A tryptophan in a helical stretch near the end of the chain marks this site on the UPF0235 protein DW355_17300, from Betaproteobacteria. The binder is a nanobody, numbered sequentially along its chain. Every structure and every shift in binding described here is computed, not measured.

Target: MDRNPAQAHHAPAPSFLHPQKDGSVLVDIRVMPNASTTQIQGLFDGALAVRLHAPPVDGKANEALRIWLARTLGIPKSGVSLLHGTSARRKQLRVASQVATEADWAQLKVPGPSSSN

Starting nanobody: QVQLQESGGGLVQPGGSLRLSCAASGRTFSLYSMGWFRQAPGKGREFVASITRGGGITDYTDSVKGRFTISRDNAKNTMYLQMNNLKPEDTATYYCARIRTTVTGEYLVVNPHWGQGTQVTVSS

In silico complex, binder last:
């Protein structure tokens, strides 16, 4: 398939995204549960800070976060797994290599005055 | 088959304005980020502007920042590029496309189906 990459004018890797040698991507998220709506709040200690519409119960919050990330990136939820932080507010999710290339990573951009990726 | 149709180009004087439209067929428009690209004679196709599927995040190549505004109306399956203060350097054929942004920030055209584009000519 002929892919026609556009000229990029930004190439910084966000602090919360860690591409791996196997093609997967690790995503560091700081969760603020029990929110009225799920939305990105910014950065917290290098992680993507996310207000999460879910009760602060590990199973429900973890599943809500996995679903939210998959939908945000436009990939199947089966391609997203929780790697670390089952009971912690700082969590690490893994986006499988097979779906990472199909994801739209711009959807996780943190709004800021210098506009960024 | 034509899935995306560009329009709104024309001949304008420097300092003039044009509004480009990208009309999409089908119901998948709102599922994808979109971009505008341009190609001047003898040059490669280059990125101009992008907009996420919800419209909340936009990006622009440096030479058009402050002059061009990308927008979208998902109910009408249409993306727009408002071009103000046009310069001769903006002369090109303009194309729209579905895009993804890679984890390193590159814009990739998804299943490219480049059409005829719409010509913008800025001359004194």
């Amino acid at each position: 398939m002929d892919r026609n990459p556009a000229q990029a004018h930004h190439a910084p890797a966000p602090s919360f995204l860690h591409p791996q040698k196997d093609g997967s991507v690790l995503v560091d998220i700081r969760v603020m549960p029990n929110a009225s709506t799920t939305q990105i709040q910014g950065l917290f200690d290098g992680a993507l800070a996310v207000r999460l519409h879910a009760p602060p119960v590990d199973g429900k919050a973890n599943e809500a976060l996995r679903i939210w990330l998959a939908r945000t990136l436009g990939i199947p939820k089966s391609g997203v797994s929780l790697l670390h932080g089952t009971s912690a507010r700082r969590k690490q999710l893994r986006v499988a290599s097979q779906v990472a290339t199909e994801a739209d990573w711009a959807q996780l951009k943190v709004p800021g005055p210098s506009s960024s990726n | 088959q034509v899935q995306l149709q560009e329009s709104g180009g024309g001949l304008v004087q420097p300092g003039g304005s044009l509004r480009l439209s990208c009309a999409a067929s089908g119901r998948t428009f709102s599922l994808y980020s979109m971009g505008w690209f341009r190609q001047a004679p003898g040059k490669g196709r280059e990125f101009v502007a992008s907009i996420t599927r919800g419209g909340g995040i936009t990006d622009y190549t440096d030479s058009v920042k402050g002059r061009f505004t990308i927008s979208r109306d998902n109910a009408k399956n249409t993306m727009y590029l408002q071009m103000n203060n046009l310069k001769p350097e903006d002369t090109a054929t303009y194309y729209c496309a579905r895009i993804r942004t890679t984890v390193t920030g590159e814009y990739l055209v998804v299943n490219p189906h480049w059409g005829q584009g719409t010509q913008v000519t800025v001359s004194s």

The binder's CDR3 loop lies against that tryptophan, the target's Trp105, with CDR1 and CDR2 alongside. Changes are always made in the binder.

## Step 1: Positions 53 and 59

Is Arg53Gln + Asp59His favourable for binding? Prediction: unfavourable.

In CDR2, Arg53 hydrogen-bonds to the backbone of the target's Arg71 and Thr72, and Asp59 to the target's His9. The variant cannot be placed reliably, so neither change can be singled out.

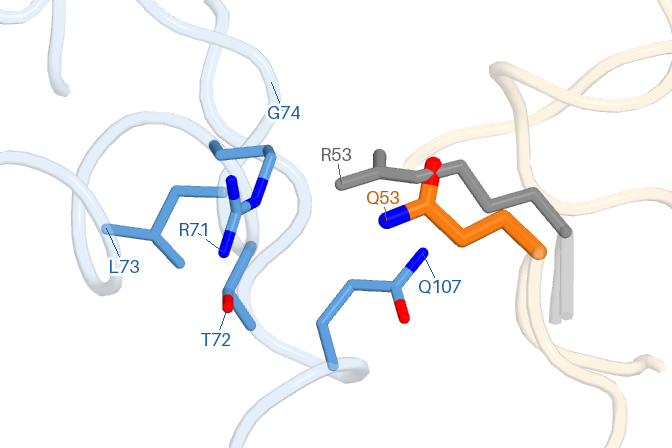
Arg53Gln near the target's Arg71, Thr72 and Gln107, with the old side chain gray, the new one orange and target residues blue. Each close-up shows one of several predicted models, with close polar atoms joined by dashes; the text goes by what most predictions agree on, which may be fewer bonds.

## Step 2: Positions 33 and 107

What does Ser33Gln + Tyr107Trp do to affinity? Prediction: affinity decreases.

Ser33 in CDR1 hydrogen-bonds to the target's Asp104 and Gln107, while Tyr107 in CDR3 pairs backbones with the target's Ala6. Both replacements are larger and might crowd these contacts, but the variant's position is too uncertain to tell.

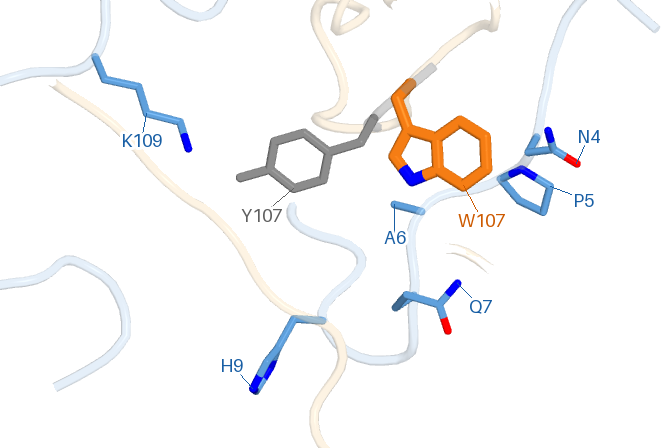
Tyr107Trp near the target's Ala6, Gln7 and His9.

## Step 3: Positions 57 and 101

Does Ile57Gln + Thr101Ile improve, impair or maintain binding? Prediction: it likely impairs binding.

Ile57 rests against the target's Lys109. The binder's Thr101 makes backbone hydrogen bonds to the target's Asp104 and Trp105 and touches Ala106. No dependable complex emerges, and either change could be responsible.

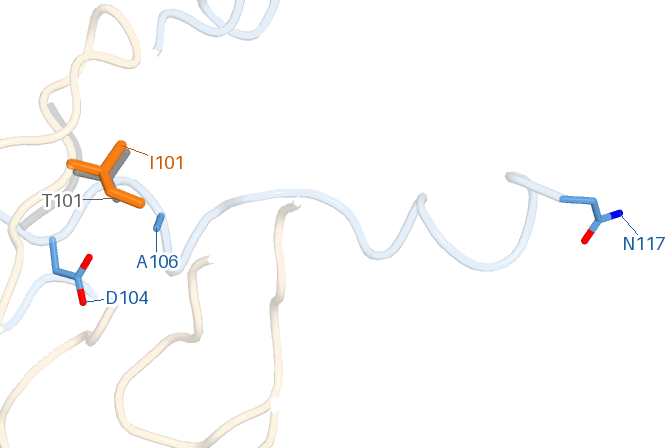
Thr101Ile near the target's Asp104 and Ala106.

## Step 4: Positions 52 and 105

Does the Thr52Leu + Gly105Trp variant lose affinity? Prediction: no, affinity is preserved.

Leu52 touches the target's Ala106 and Gln107, as threonine does. Where glycine has no lasting contact, the new tryptophan meets a largely nonpolar patch including the target's Phe16, Leu17, Trp105 and Leu108. But the binder shifts, and CDR3 gives up contacts with the target's Pro19, Glu102 and Asp104 while forming others. Gains and losses may cancel, and the pair is not kept.

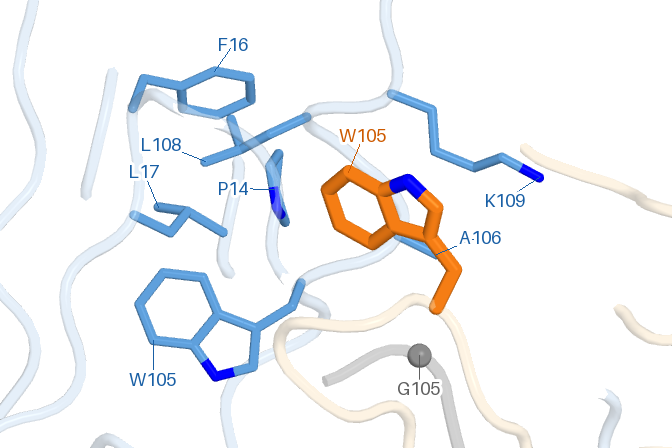
Gly105Trp near the target's Phe16, Leu17, Trp105 and Leu108.

## Step 5: Position 104

With Thr104Met, is the complex more or less stable? Prediction: about equally stable.

The binder's Thr104 only grazes the target's His10 and Ala11. Methionine also brushes Pro19, apparently too lightly to matter, and threonine stays.

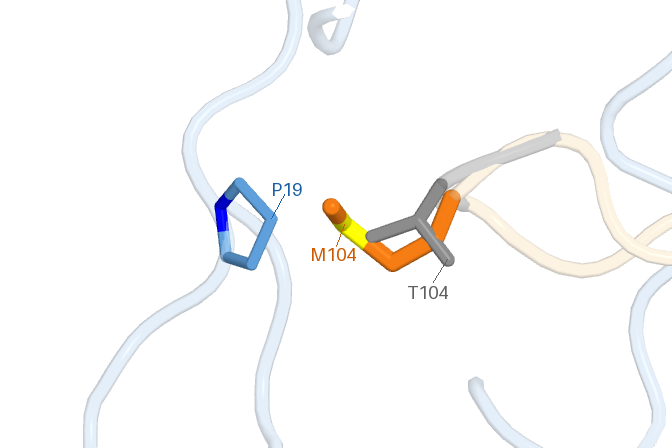
Thr104Met near the target's Pro19.

## Step 6: Position 103

Is Val103Gln likely to harm binding? Prediction: yes, it is likely harmful.

Val103 in CDR3 nestles among the target's Leu17, Pro19, Val25 and Trp105. With glutamine, the binder finds no convincing placement. A polar amide probably suits this greasy pocket poorly, since it would shed water without gaining good hydrogen-bond partners.

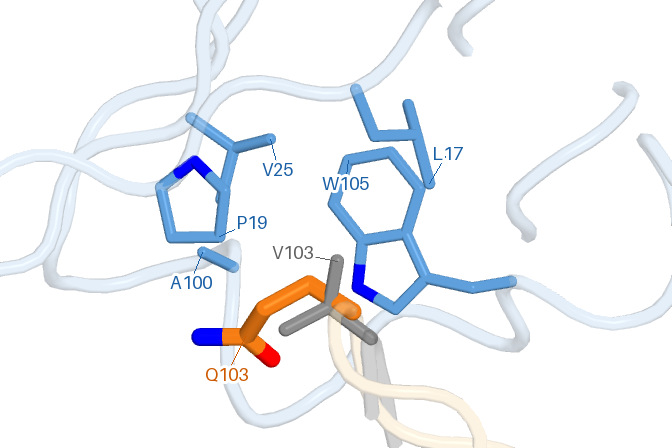
Val103Gln near the target's Leu17, Pro19, Val25 and Trp105.

## Step 7: Position 59

Is Asp59Gln favourable or unfavourable for binding? Prediction: unfavourable.

This change alone leaves the complex poorly defined. Aspartate's short, charged side chain may suit the target's His9 better than a longer, neutral one. The starting design remains the best design so far.

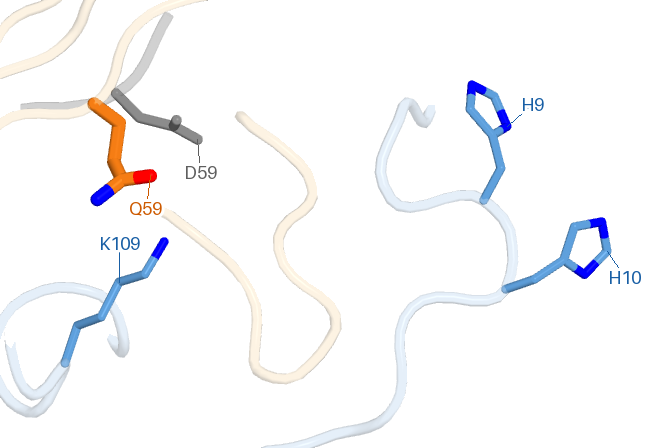
Asp59Gln near the target's His9 and His10.

## Step 8: Position 53

How does Arg53Ser affect affinity? Prediction: affinity increases greatly.

Serine gives up arginine's bonds to the target's Arg71 and Thr72. Instead of merely resting against the target's Gln107, position 53 now hydrogen-bonds to it through both backbone and side chain. A small residue plausibly lets CDR2 settle closer, outweighing two lost contacts: the binder's Ser33 with Gln107, and its Val103 with the target's Leu17. This becomes the best design so far.

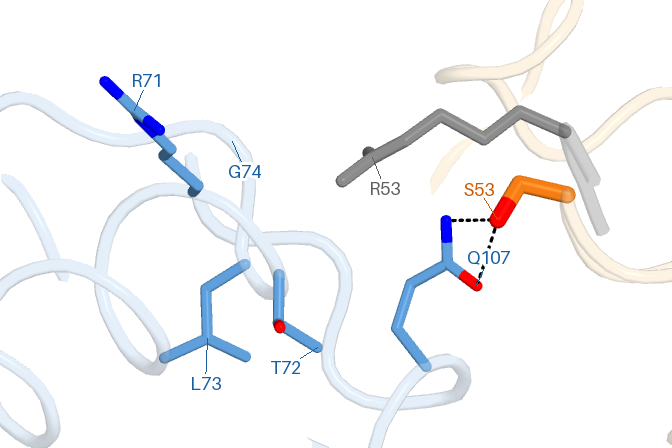
Arg53Ser near the target's Arg71, Thr72 and Gln107.

## Step 9: Position 58

Will Thr58Ala improve, impair or maintain binding? Prediction: it likely maintains binding.

Neither residue at this CDR2 position keeps in touch with the target, so there is little to gain or lose. Threonine stays.

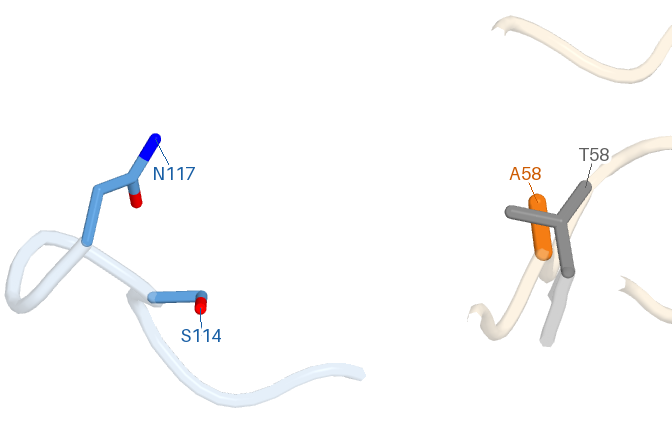
Thr58Ala with the target's Ser114 and Asn117.

## Step 10: Positions 55 and 107

Does Gly55Asn + Tyr107Ile cost affinity? Prediction: no, the variant gains affinity.

Asn55 gives CDR2 a hydrogen bond to the backbone of the target's Lys109, where glycine offers no stable contact. Ile107 loses tyrosine's hold on the target's Ala6 and only skims Gln7. The new bond is a tempting explanation, but neither change is tested alone. Both are carried forward.

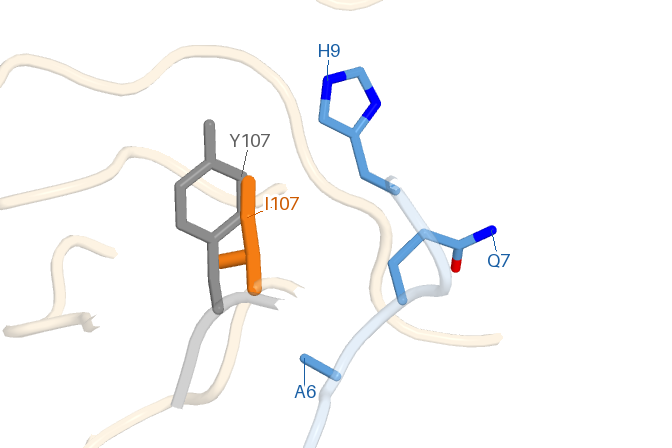
Tyr107Ile near the target's Ala6, Gln7 and His9.

## Step 11: Positions 107 and 112

Would Ile107Lys + Pro112Ile make the complex more or less stable? Prediction: much less stable.

The binder's Ile107 and Pro112 make only glancing contact with the target's N-terminal tail, yet the variant has no trustworthy placement. Contacts do not explain so large a drop. Losing proline's rigidity or adding a charge might disturb CDR3.

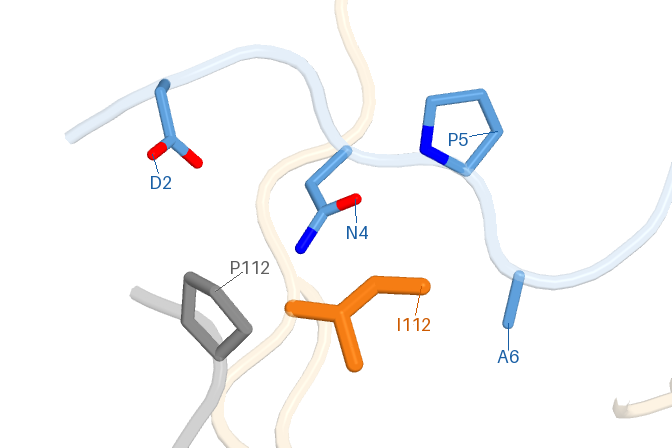
Pro112Ile, with the variant laid onto the earlier design's pose, near the target's Asp2, Asn4, Pro5 and Ala6.

## Step 12: Positions 54 and 103

Is Gly54Ser + Val103Leu likely to be harmful to binding? Prediction: no, it is likely beneficial.

Gly54 hardly reaches the target's Gln107, whereas serine lies against it and hydrogen-bonds to both its side chain and its backbone. Leu103 stays nonpolar, keeping the target's Pro19 and Trp105 though losing Val25. The bonds to Gln107 may drive the gain, but the credit belongs to the pair, which joins the best design so far.

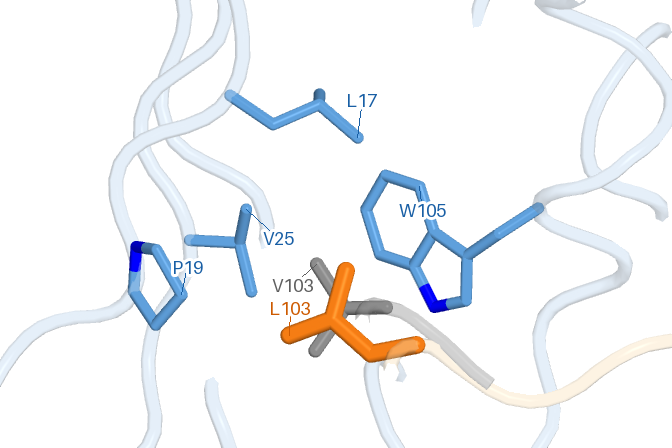
Val103Leu near the target's Leu17, Pro19, Val25 and Trp105.

## Step 13: Positions 59 and 101

Is Asp59Tyr + Thr101Leu favourable for binding? Prediction: strongly unfavourable.

Tyr59 leans on the target's His9, which aspartate by now scarcely meets. Leu101 keeps threonine's contacts with the target's Asp104, Trp105 and Ala106. These contacts do not account for the loss, though earlier variants at both positions also fare poorly.

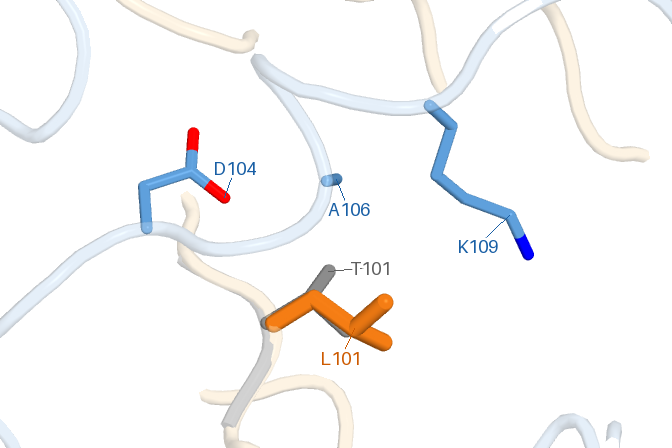
Thr101Leu near the target's Asp104, Ala106 and Lys109.

## Step 14: Position 100

What is the effect of Arg100Ile on affinity? Prediction: none discernible.

Isoleucine loses arginine's hydrogen bond to the backbone of the target's Thr101, but still touches Glu102 and Asp104 and adds Ala103. The binder's Glu106 also gains a salt bridge to the target's Arg3. The exchange seems even, and arginine stays.

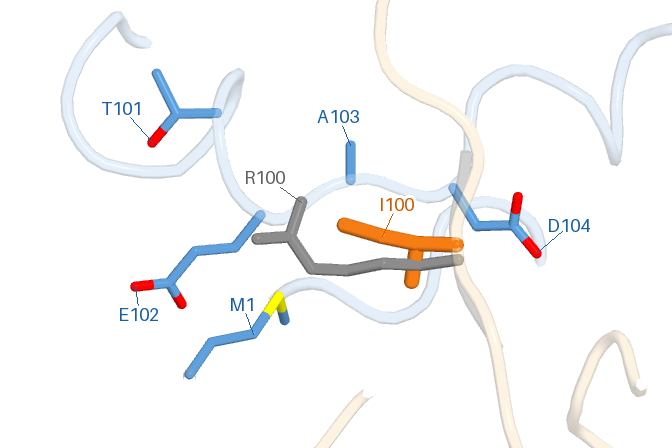
Arg100Ile near the target's Thr101, Glu102, Ala103 and Asp104.

## Step 15: Position 55

Does Asn55His improve, impair or maintain binding? Prediction: it likely maintains binding.

Histidine trades the bond to the target's Lys109 backbone for one to the backbone of Ile40, which it also lies against. One partner apparently substitutes for the other, and asparagine is retained.

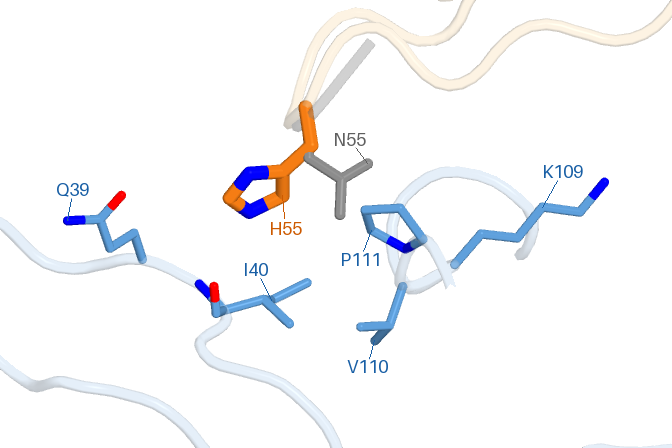
Asn55His near the target's Ile40 and Lys109.

## Step 16: Positions 31 and 55

Does the Leu31Tyr + Asn55Thr variant lose affinity? Prediction: no, affinity is preserved.

In CDR1, Tyr31 repeats leucine's contact with the target's Arg71 and its backbone bond to Gln107. Thr55 keeps the bond to the target's Lys109 and adds contact with Ile40 and Pro111. With the hydrogen bonds conserved, the extra contact seems to add little, and neither change is adopted.

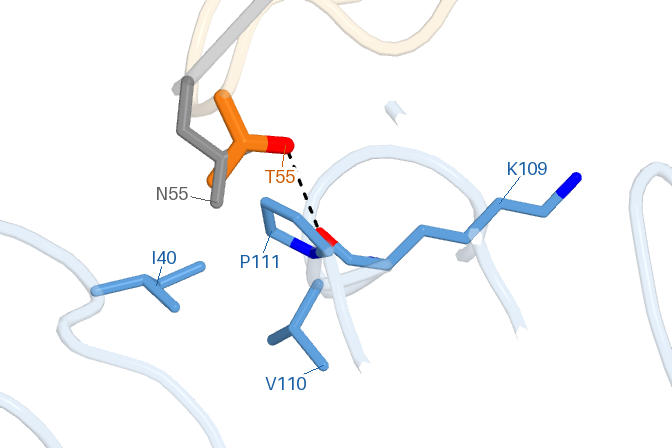
Asn55Thr near the target's Ile40, Lys109 and Pro111.

## Step 17: Position 108

With Leu108Arg, is the complex more or less stable? Prediction: about equally stable.

The binder's Leu108 just brushes the target's Asn4, and arginine makes no persistent contact. The position seems peripheral, and leucine stays.

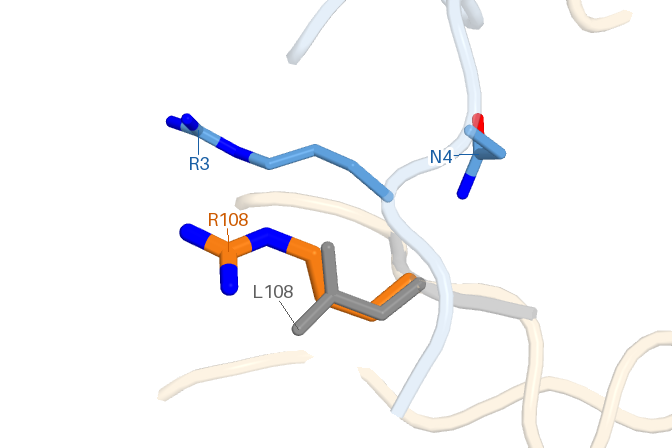
Leu108Arg near the target's Arg3 and Asn4.

## What this target wants

The best design overall comes from step 12 and carries Arg53Ser + Gly54Ser + Gly55Asn + Val103Leu + Tyr107Ile. It is predicted to bind far better than the start, with a confidently modelled interface.

Final nanobody: QVQLQESGGGLVQPGGSLRLSCAASGRTFSLYSMGWFRQAPGKGREFVASITSSNGITDYTDSVKGRFTISRDNAKNTMYLQMNNLKPEDTATYYCARIRTTLTGEILVVNPHWGQGTQVTVSS

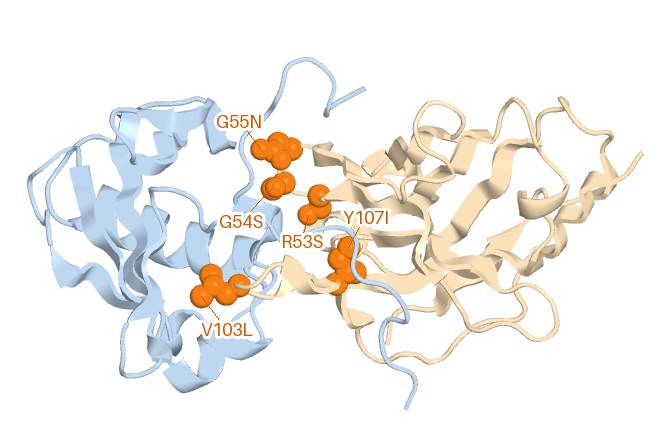
The final complex, with the target pale blue, the binder pale orange and the side chains that differ from the start as orange spheres.

The predictions favour small polar residues in CDR2, with serines at 53 and 54 hydrogen-bonding to the target's Gln107. Position 55 accepts asparagine, histidine or threonine, each bonding to target backbone. In CDR3, they favour valine or leucine at 103, against the target's Pro19 and Trp105, and retaining Thr101, whose backbone bonds to the target's Asp104 and Trp105.

They argue against glutamine at 103 and against replacing Asp59. Changes at 33, 57, 101 and 112, and tryptophan or lysine at 107, deserve caution, though these appear only in pairs. Extra contact alone, as with tryptophan at the binder's position 105 or methionine at 104, brings no predicted gain in the variants tried.